# Minibinder variants against the VASP WH1 domain

The target is the WH1 domain of vasodilator-stimulated phosphoprotein (VASP) from Canis lupus familiaris.

Target sequence: SETVICSSWATVMLYDDSNKRWLPAGTGPQSFSRVQIYHNPTANSFRVVGWKMQPDQQVVINCAIVRGIKYNQATPTFHQWRDARQVWGLNFGSKEDATQFAAAMASALEAL

Starting minibinder sequence: SKIYIVEVKLSDNTSLLLVLDLDTNEVYFFIYEGDNFEIYQFDIDDDLEEIIEDLKEPVKKASRKVIKKLRKIARSQ

The two are predicted to dock like this:
């Protein structure tokens, strides 16, 4: 079964290149999500899963961490990367949460 | 990556953070209003007026001044 290797607070964002603007993932008002990295030790795989703080507990990200992704720490509290379909951003509630998440991401990428 | 940061406090409730990535010449433009925020990301040479069209005038005015400064910095690299 999967284990959680990191938990952070962030607003999950998706990039809209048409308007040069980052938009909150999911529906409803902008709010923080609990964003976690899961490890499946049997498959040696990792994924990012995030739940929005809305009443419906909406999953706003479920993104596999694949070898070779470029995790860009654009600022100390805003990090981004892309997968095959979308450009993801995390606007962290604190530098501590951002640092923790980046360290876990780096650990996941090294383990793959 | 190397970044250059400009912060502008417009009021008690509104502040701007503009970050130029000196390696890529991309700008990250954060607008904070109370507990809410907006984020834009564009190339330093993109048409600023198209990007900021819907923003309030004090924000537009400040962004024009800062982007002018950032363009000088990008070209001095």
């Amino acid at each position: 079964s999967e284990t959680v290797i990191c938990s952070s607070w962030a607003t999950v964002m998706l990039y809209d290149d048409s308007n040069k603007r980052w938009l909150p993932a999911g529906t409803g008002p902008q709010s923080f999500s609990r964003v976690q990295i899961y490890h499946n030790p049997t498959a040696n795989s990792f994924r990012v899963v995030g739940w929005k703080m809305q009443p419906d507990q909406q999953v706003v990200i479920n993104c596999a961490i694949v070898r070779g992704i470029k995790y860009n720490q654009a600022t100390p509290t805003f990090h981004q990367w892309r997968d095959a379909r979308q450009v993801w951003g995390l606007n962290f509630g604190s530098k501590e949460d951002a640092t923790q998440f980046a360290a876990a991401m780096a650990s996941a990428l090294e383990a793959l | 990556s190397k970044i250059y940061i400009v912060e502008v406090k417009l009021s008690d409730n509104t502040s701007l953070l503009l970050v130029l990535d000196l390696d890529t010449n991309e700008v990250y433009f954060f607008i904070y209003e109370g507990d809410n925020f907006e984020i834009y990301q564009f190339d330093i040479d993109d048409d600023l007026e198209e990007i900021i069209e819907d923003l309030k005038e004090p924000v537009k005015k400040a962004s024009r001044k800062v982007i002018k400064k950032l363009r000088k910095i990008a070209r001095s690299q």

All structures and binding effects here are computed predictions, and experiments might show something different.

## The strand 4 edge

The first variant carries Q41S, in the binder's fourth strand. Gln41 hydrogen-bonds through its backbone to target Tyr15 and Lys20, while its side chain rests against target Tyr15 and Trp22 and hydrogen-bonds to Trp22 and Gln80. The variant ranks worse, so the starting design remains the current lead. Serine keeps the backbone bonds and the bond to Trp22, but loses the packing and the link to Gln80, probably because it is too short. A nearby salt bridge to target Arg21 also disappears.

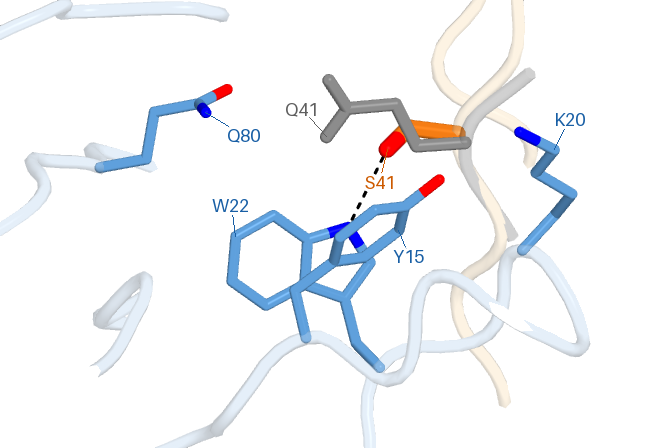
Q41S with target Tyr15, Lys20, Trp22 and Gln80, showing the old side chain in gray, the new one in orange and the target residues in blue. Here and below, any dashes link polar atoms that lie close in one sampled model; the description keeps to bonds found in a majority of the models.

On the same strand, E38W replaces a glutamate that forms the salt bridge with target Arg21. This variant is predicted to bind far more weakly and is dropped. It cannot be placed reliably on the target, so its contacts are unknown. A bulky, neutral indole is plausibly a poor substitute for a carboxylate beside a positive charge.

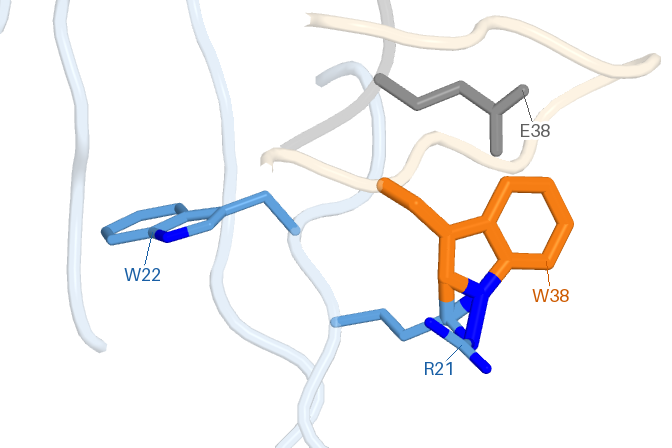
E38W with target Arg21 and Trp22.

I39V shortens binder Ile39, which pairs with the backbone of target Trp22 and nestles against target Trp22, Phe78 and Asn91. The ranking hardly moves, and isoleucine stays. Valine preserves the backbone pairing and Trp22 packing, and trades Phe78 and Asn91 for target Met13. Both side chains are hydrophobic, β-branched and suited to strands, which may explain the tolerance.

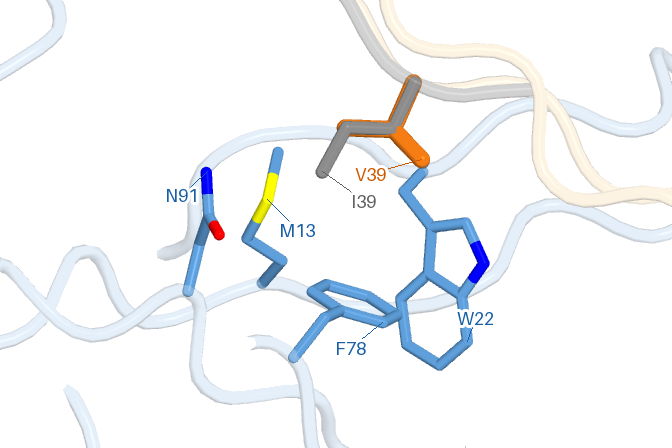
I39V with target Met13, Trp22, Phe78 and Asn91.

## The turn near target Gln30

At the start of strand 4, N36R changes an asparagine that only grazes target Gln30. The mutation is predicted to stabilize the complex, and this variant becomes the current lead. Arginine makes equally little contact, but the backbone of binder Phe37 gains a hydrogen bond to Gln30. That bond also appears with Q41S and I39V, neither of which improves the ranking, so it is unlikely to be the whole explanation.

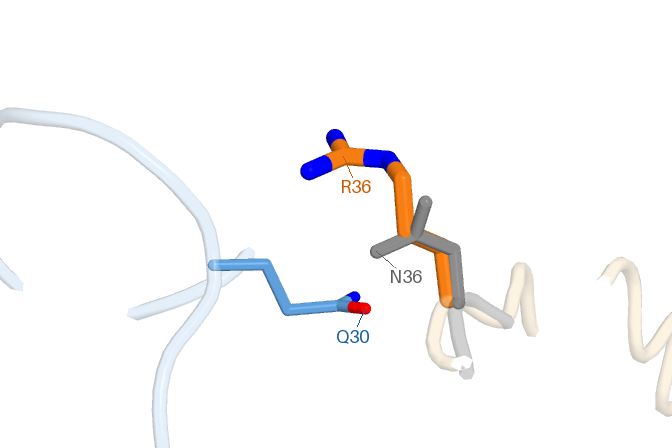
N36R with target Gln30.

D35N removes a negative charge from the adjoining loop, where binder Asp35 lies just within reach of target Gln30. The variant ranks better, so the current lead now carries both D35N and N36R. Asparagine has the same marginal contact, which leaves the gain unexplained. An effect on local charge or on the shape of the turn is possible.

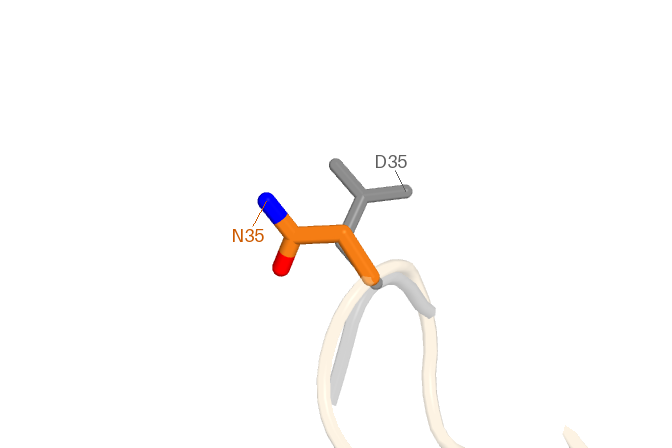
D35N in the binder loop.

## The margins near target Ala74 and Lys20

In strand 1, I3Q puts a polar amide in place of an isoleucine that brushes target Ala74. Predicted binding is greatly diminished, and the mutation is discarded. Yet binder Gln3 gains a hydrogen bond to the Ala74 backbone, and binder Tyr28 and Phe42 gain packing against target Gln80 and Lys20, respectively. These additions do not explain the loss. Perhaps position 3 needs a hydrophobic side chain, since a new hydrogen bond does not always repay the cost of stripping water from a polar group.

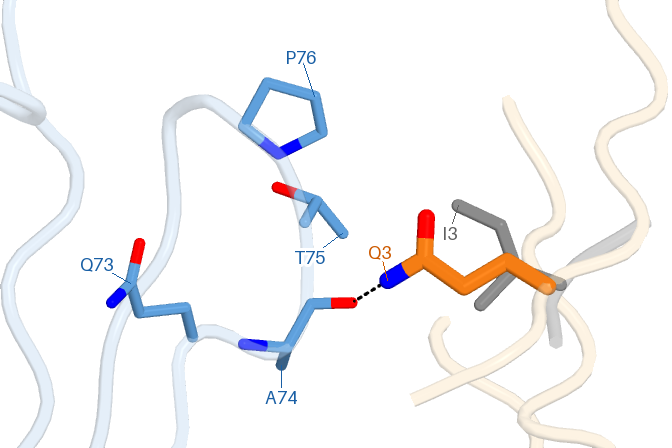
I3Q with target Gln73, Ala74, Thr75 and Pro76.

F42R alters strand 4 at binder Phe42, which has only glancing contact with target Lys20 in the current lead. The variant ranks far worse and is set aside. No dependable bound arrangement emerges. Arginine may be repelled by the lysine, or the binder may need the aromatic ring to support its own fold.

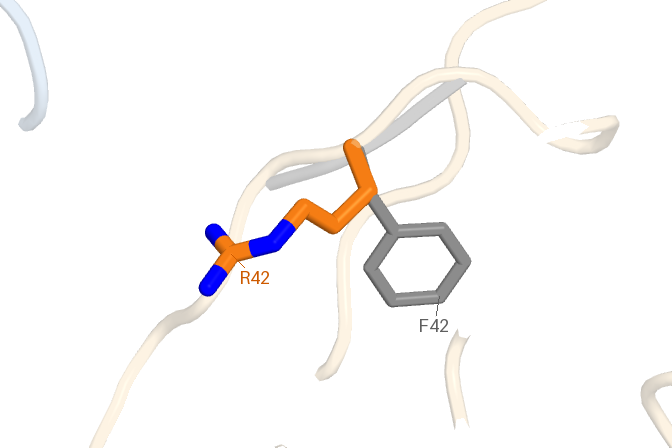
F42R, with the previous binder superimposed on the new pose.

Binder Asp46, a loop residue, also sits at the fringe of target Lys20, and D46V makes it hydrophobic. This is predicted to destabilize the complex severely, so aspartate is retained. The variant's position on the target is too uncertain to assign contacts. Valine may remove a useful attraction to the lysine or fit the loop's backbone poorly.

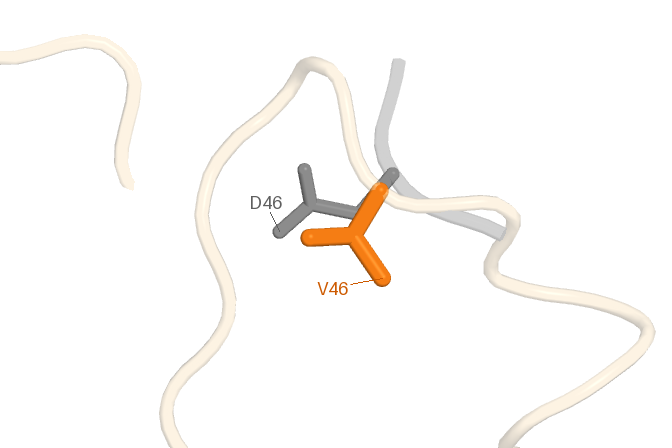
D46V, with the previous binder overlaid on the new pose.

Back in strand 1, I3Y introduces an aromatic ring where binder Ile3 lightly meets target Ala74. Weaker binding is predicted, and the current lead stands. Tyrosine only skims target Gln73 and Ala74, while binder Val19 loses its packing against target Thr75 and binder Tyr28 loses its packing against target Phe78. The larger ring may nudge this part of the sheet away from the target.

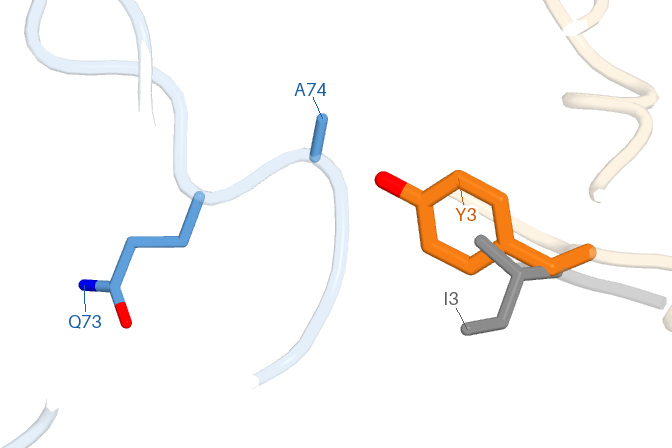
I3Y with target Gln73 and Ala74.

I3L exchanges the same isoleucine, with its faint contact to target Ala74, for an isomer. The variant ranks slightly better and becomes the current lead. Leucine just reaches target Pro76 as well as Ala74, with no contacts changing elsewhere. Together, the substitutions at this position suggest a preference for a medium-sized aliphatic side chain, with leucine's branching perhaps fitting a little more comfortably.

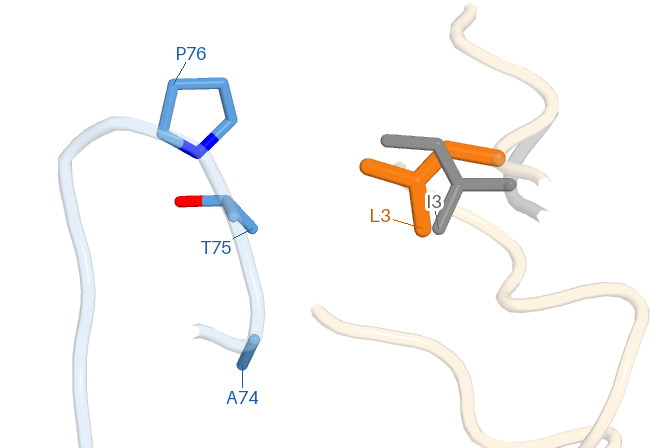
I3L with target Ala74, Thr75 and Pro76.

## The supporting scaffold and the face of strand 4

T14L changes a strand 2 threonine that has no lasting contact with the target. Predicted binding is essentially unchanged, and the mutation is not kept. Leucine does not engage the target either, so its extra hydrophobic surface probably adds nothing to the interface.

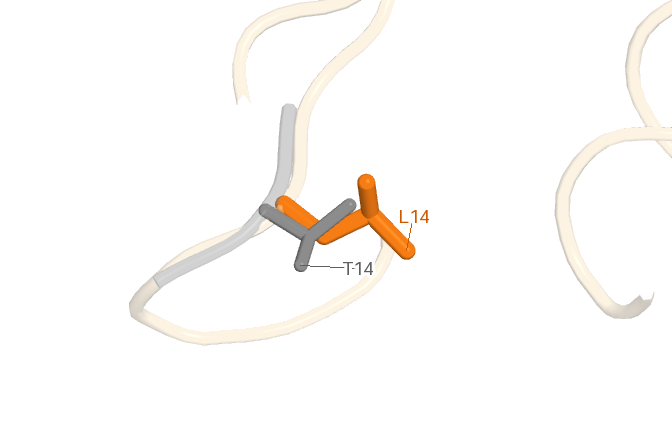
T14L in strand 2 of the binder.

In helix 2, S76A removes the hydroxyl from binder Ser76, which also lacks a regular partner on the target. The variant ranks about level with the current lead, so serine remains. Alanine makes no persistent contact, and binder Gln41 loses its packing against target Trp22 at no evident cost. Alanine generally favors helices, but any such benefit does not show here.

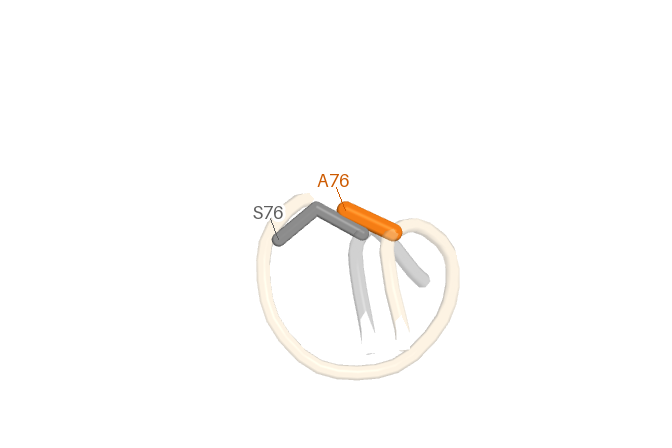
S76A in helix 2 of the binder.

Q41Y revisits the strand 4 glutamine that lies against target Tyr15 and Trp22 and hydrogen-bonds through its side chain to target Trp22 and Gln80. The variant is predicted to bind much more weakly and is rejected. Tyrosine keeps the backbone bonds to target Tyr15 and Lys20 and still leans on Tyr15, but loses the side-chain hydrogen bonds and the Trp22 packing. Since both a smaller and a larger residue lose the Gln80 bond, glutamine's length and amide group seem well matched to this site.

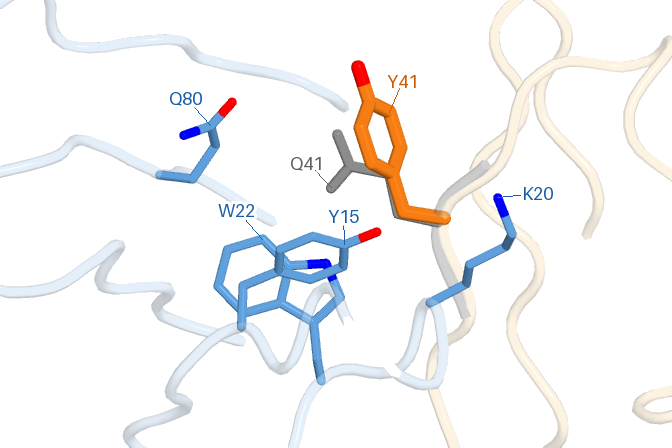
Q41Y with target Tyr15, Lys20, Trp22 and Gln80.

K69E reverses the charge of binder Lys69, a helix 2 residue with no consistent target contact. It is predicted to boost binding slightly and joins the current lead. Glutamate likewise finds no stable partner on the target. Elsewhere, binder Phe42 settles against target Lys20 and binder Gln41 loses its packing against target Trp22. These shifts do not clearly explain the gain, which could reflect longer-range electrostatics.

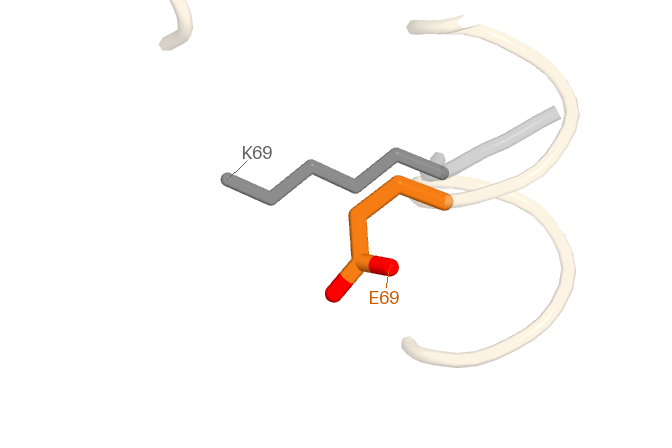
K69E in helix 2 of the binder.

F37T places a small polar residue in strand 4, where binder Phe37 covers target Thr11, Met13, Gln30 and Asn91 and hydrogen-bonds to Gln30 through its backbone. The variant ranks far worse, and phenylalanine stays. Threonine retains only the backbone bond, and the return of binder Gln41 packing against target Trp22 does not compensate. The ring probably buries a broad patch that threonine cannot span.

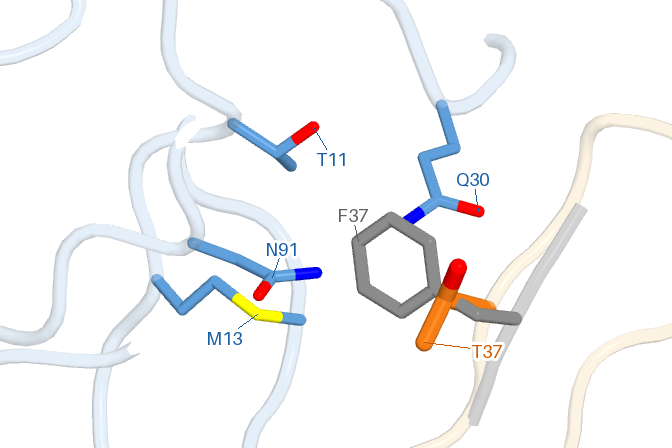
F37T with target Thr11, Met13, Gln30 and Asn91.

## The interface as a whole

The best design combines I3L, D35N, N36R and K69E. It ranks far better than the starting design, and its interface is predicted with confidence.

Final sequence: SKLYIVEVKLSDNTSLLLVLDLDTNEVYFFIYEGNRFEIYQFDIDDDLEEIIEDLKEPVKKASRKVIKELRKIARSQ

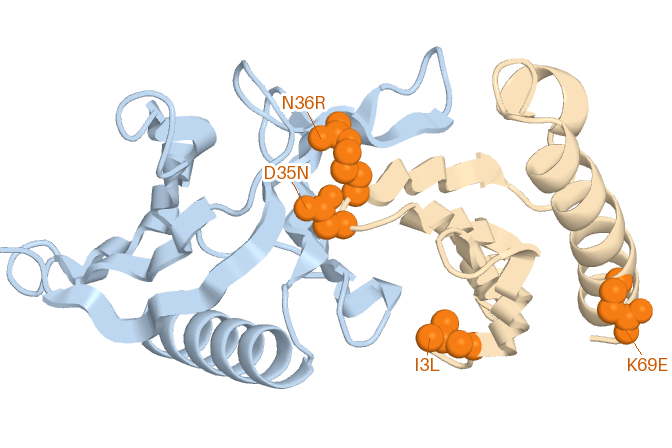
The final complex, with the target in pale blue, the binder in pale orange and the side chains that differ from the start as orange spheres.

The predictions favor a binder strand that pairs with the backbone of target Lys20 and Trp22. Along it, they favor a broad hydrophobic ring at position 37 over target Met13, an acid at 38 beside target Arg21, isoleucine or valine at 39 against target Trp22, and glutamine at 41 reaching target Trp22 and Gln80. Binder Val19, Tyr28 and Phe30 cover the target patch around Ala74, Thr75 and Phe78, while binder Tyr40 meets target Arg21 and binder Ile51 meets target Lys20, although no variant tests these binder positions.

Around this core, the preferred binder residues are leucine at 3, asparagine at 35, arginine at 36 and glutamate at 69, with only slight gains at 3 and 69. The predictions argue against shrinking binder Phe37, swapping Glu38 for a bulky neutral residue, or replacing Gln41 with serine or tyrosine. They also disfavor glutamine or tyrosine at binder position 3, arginine at 42 and valine at 46, so even a residue with little direct target contact can be costly to change.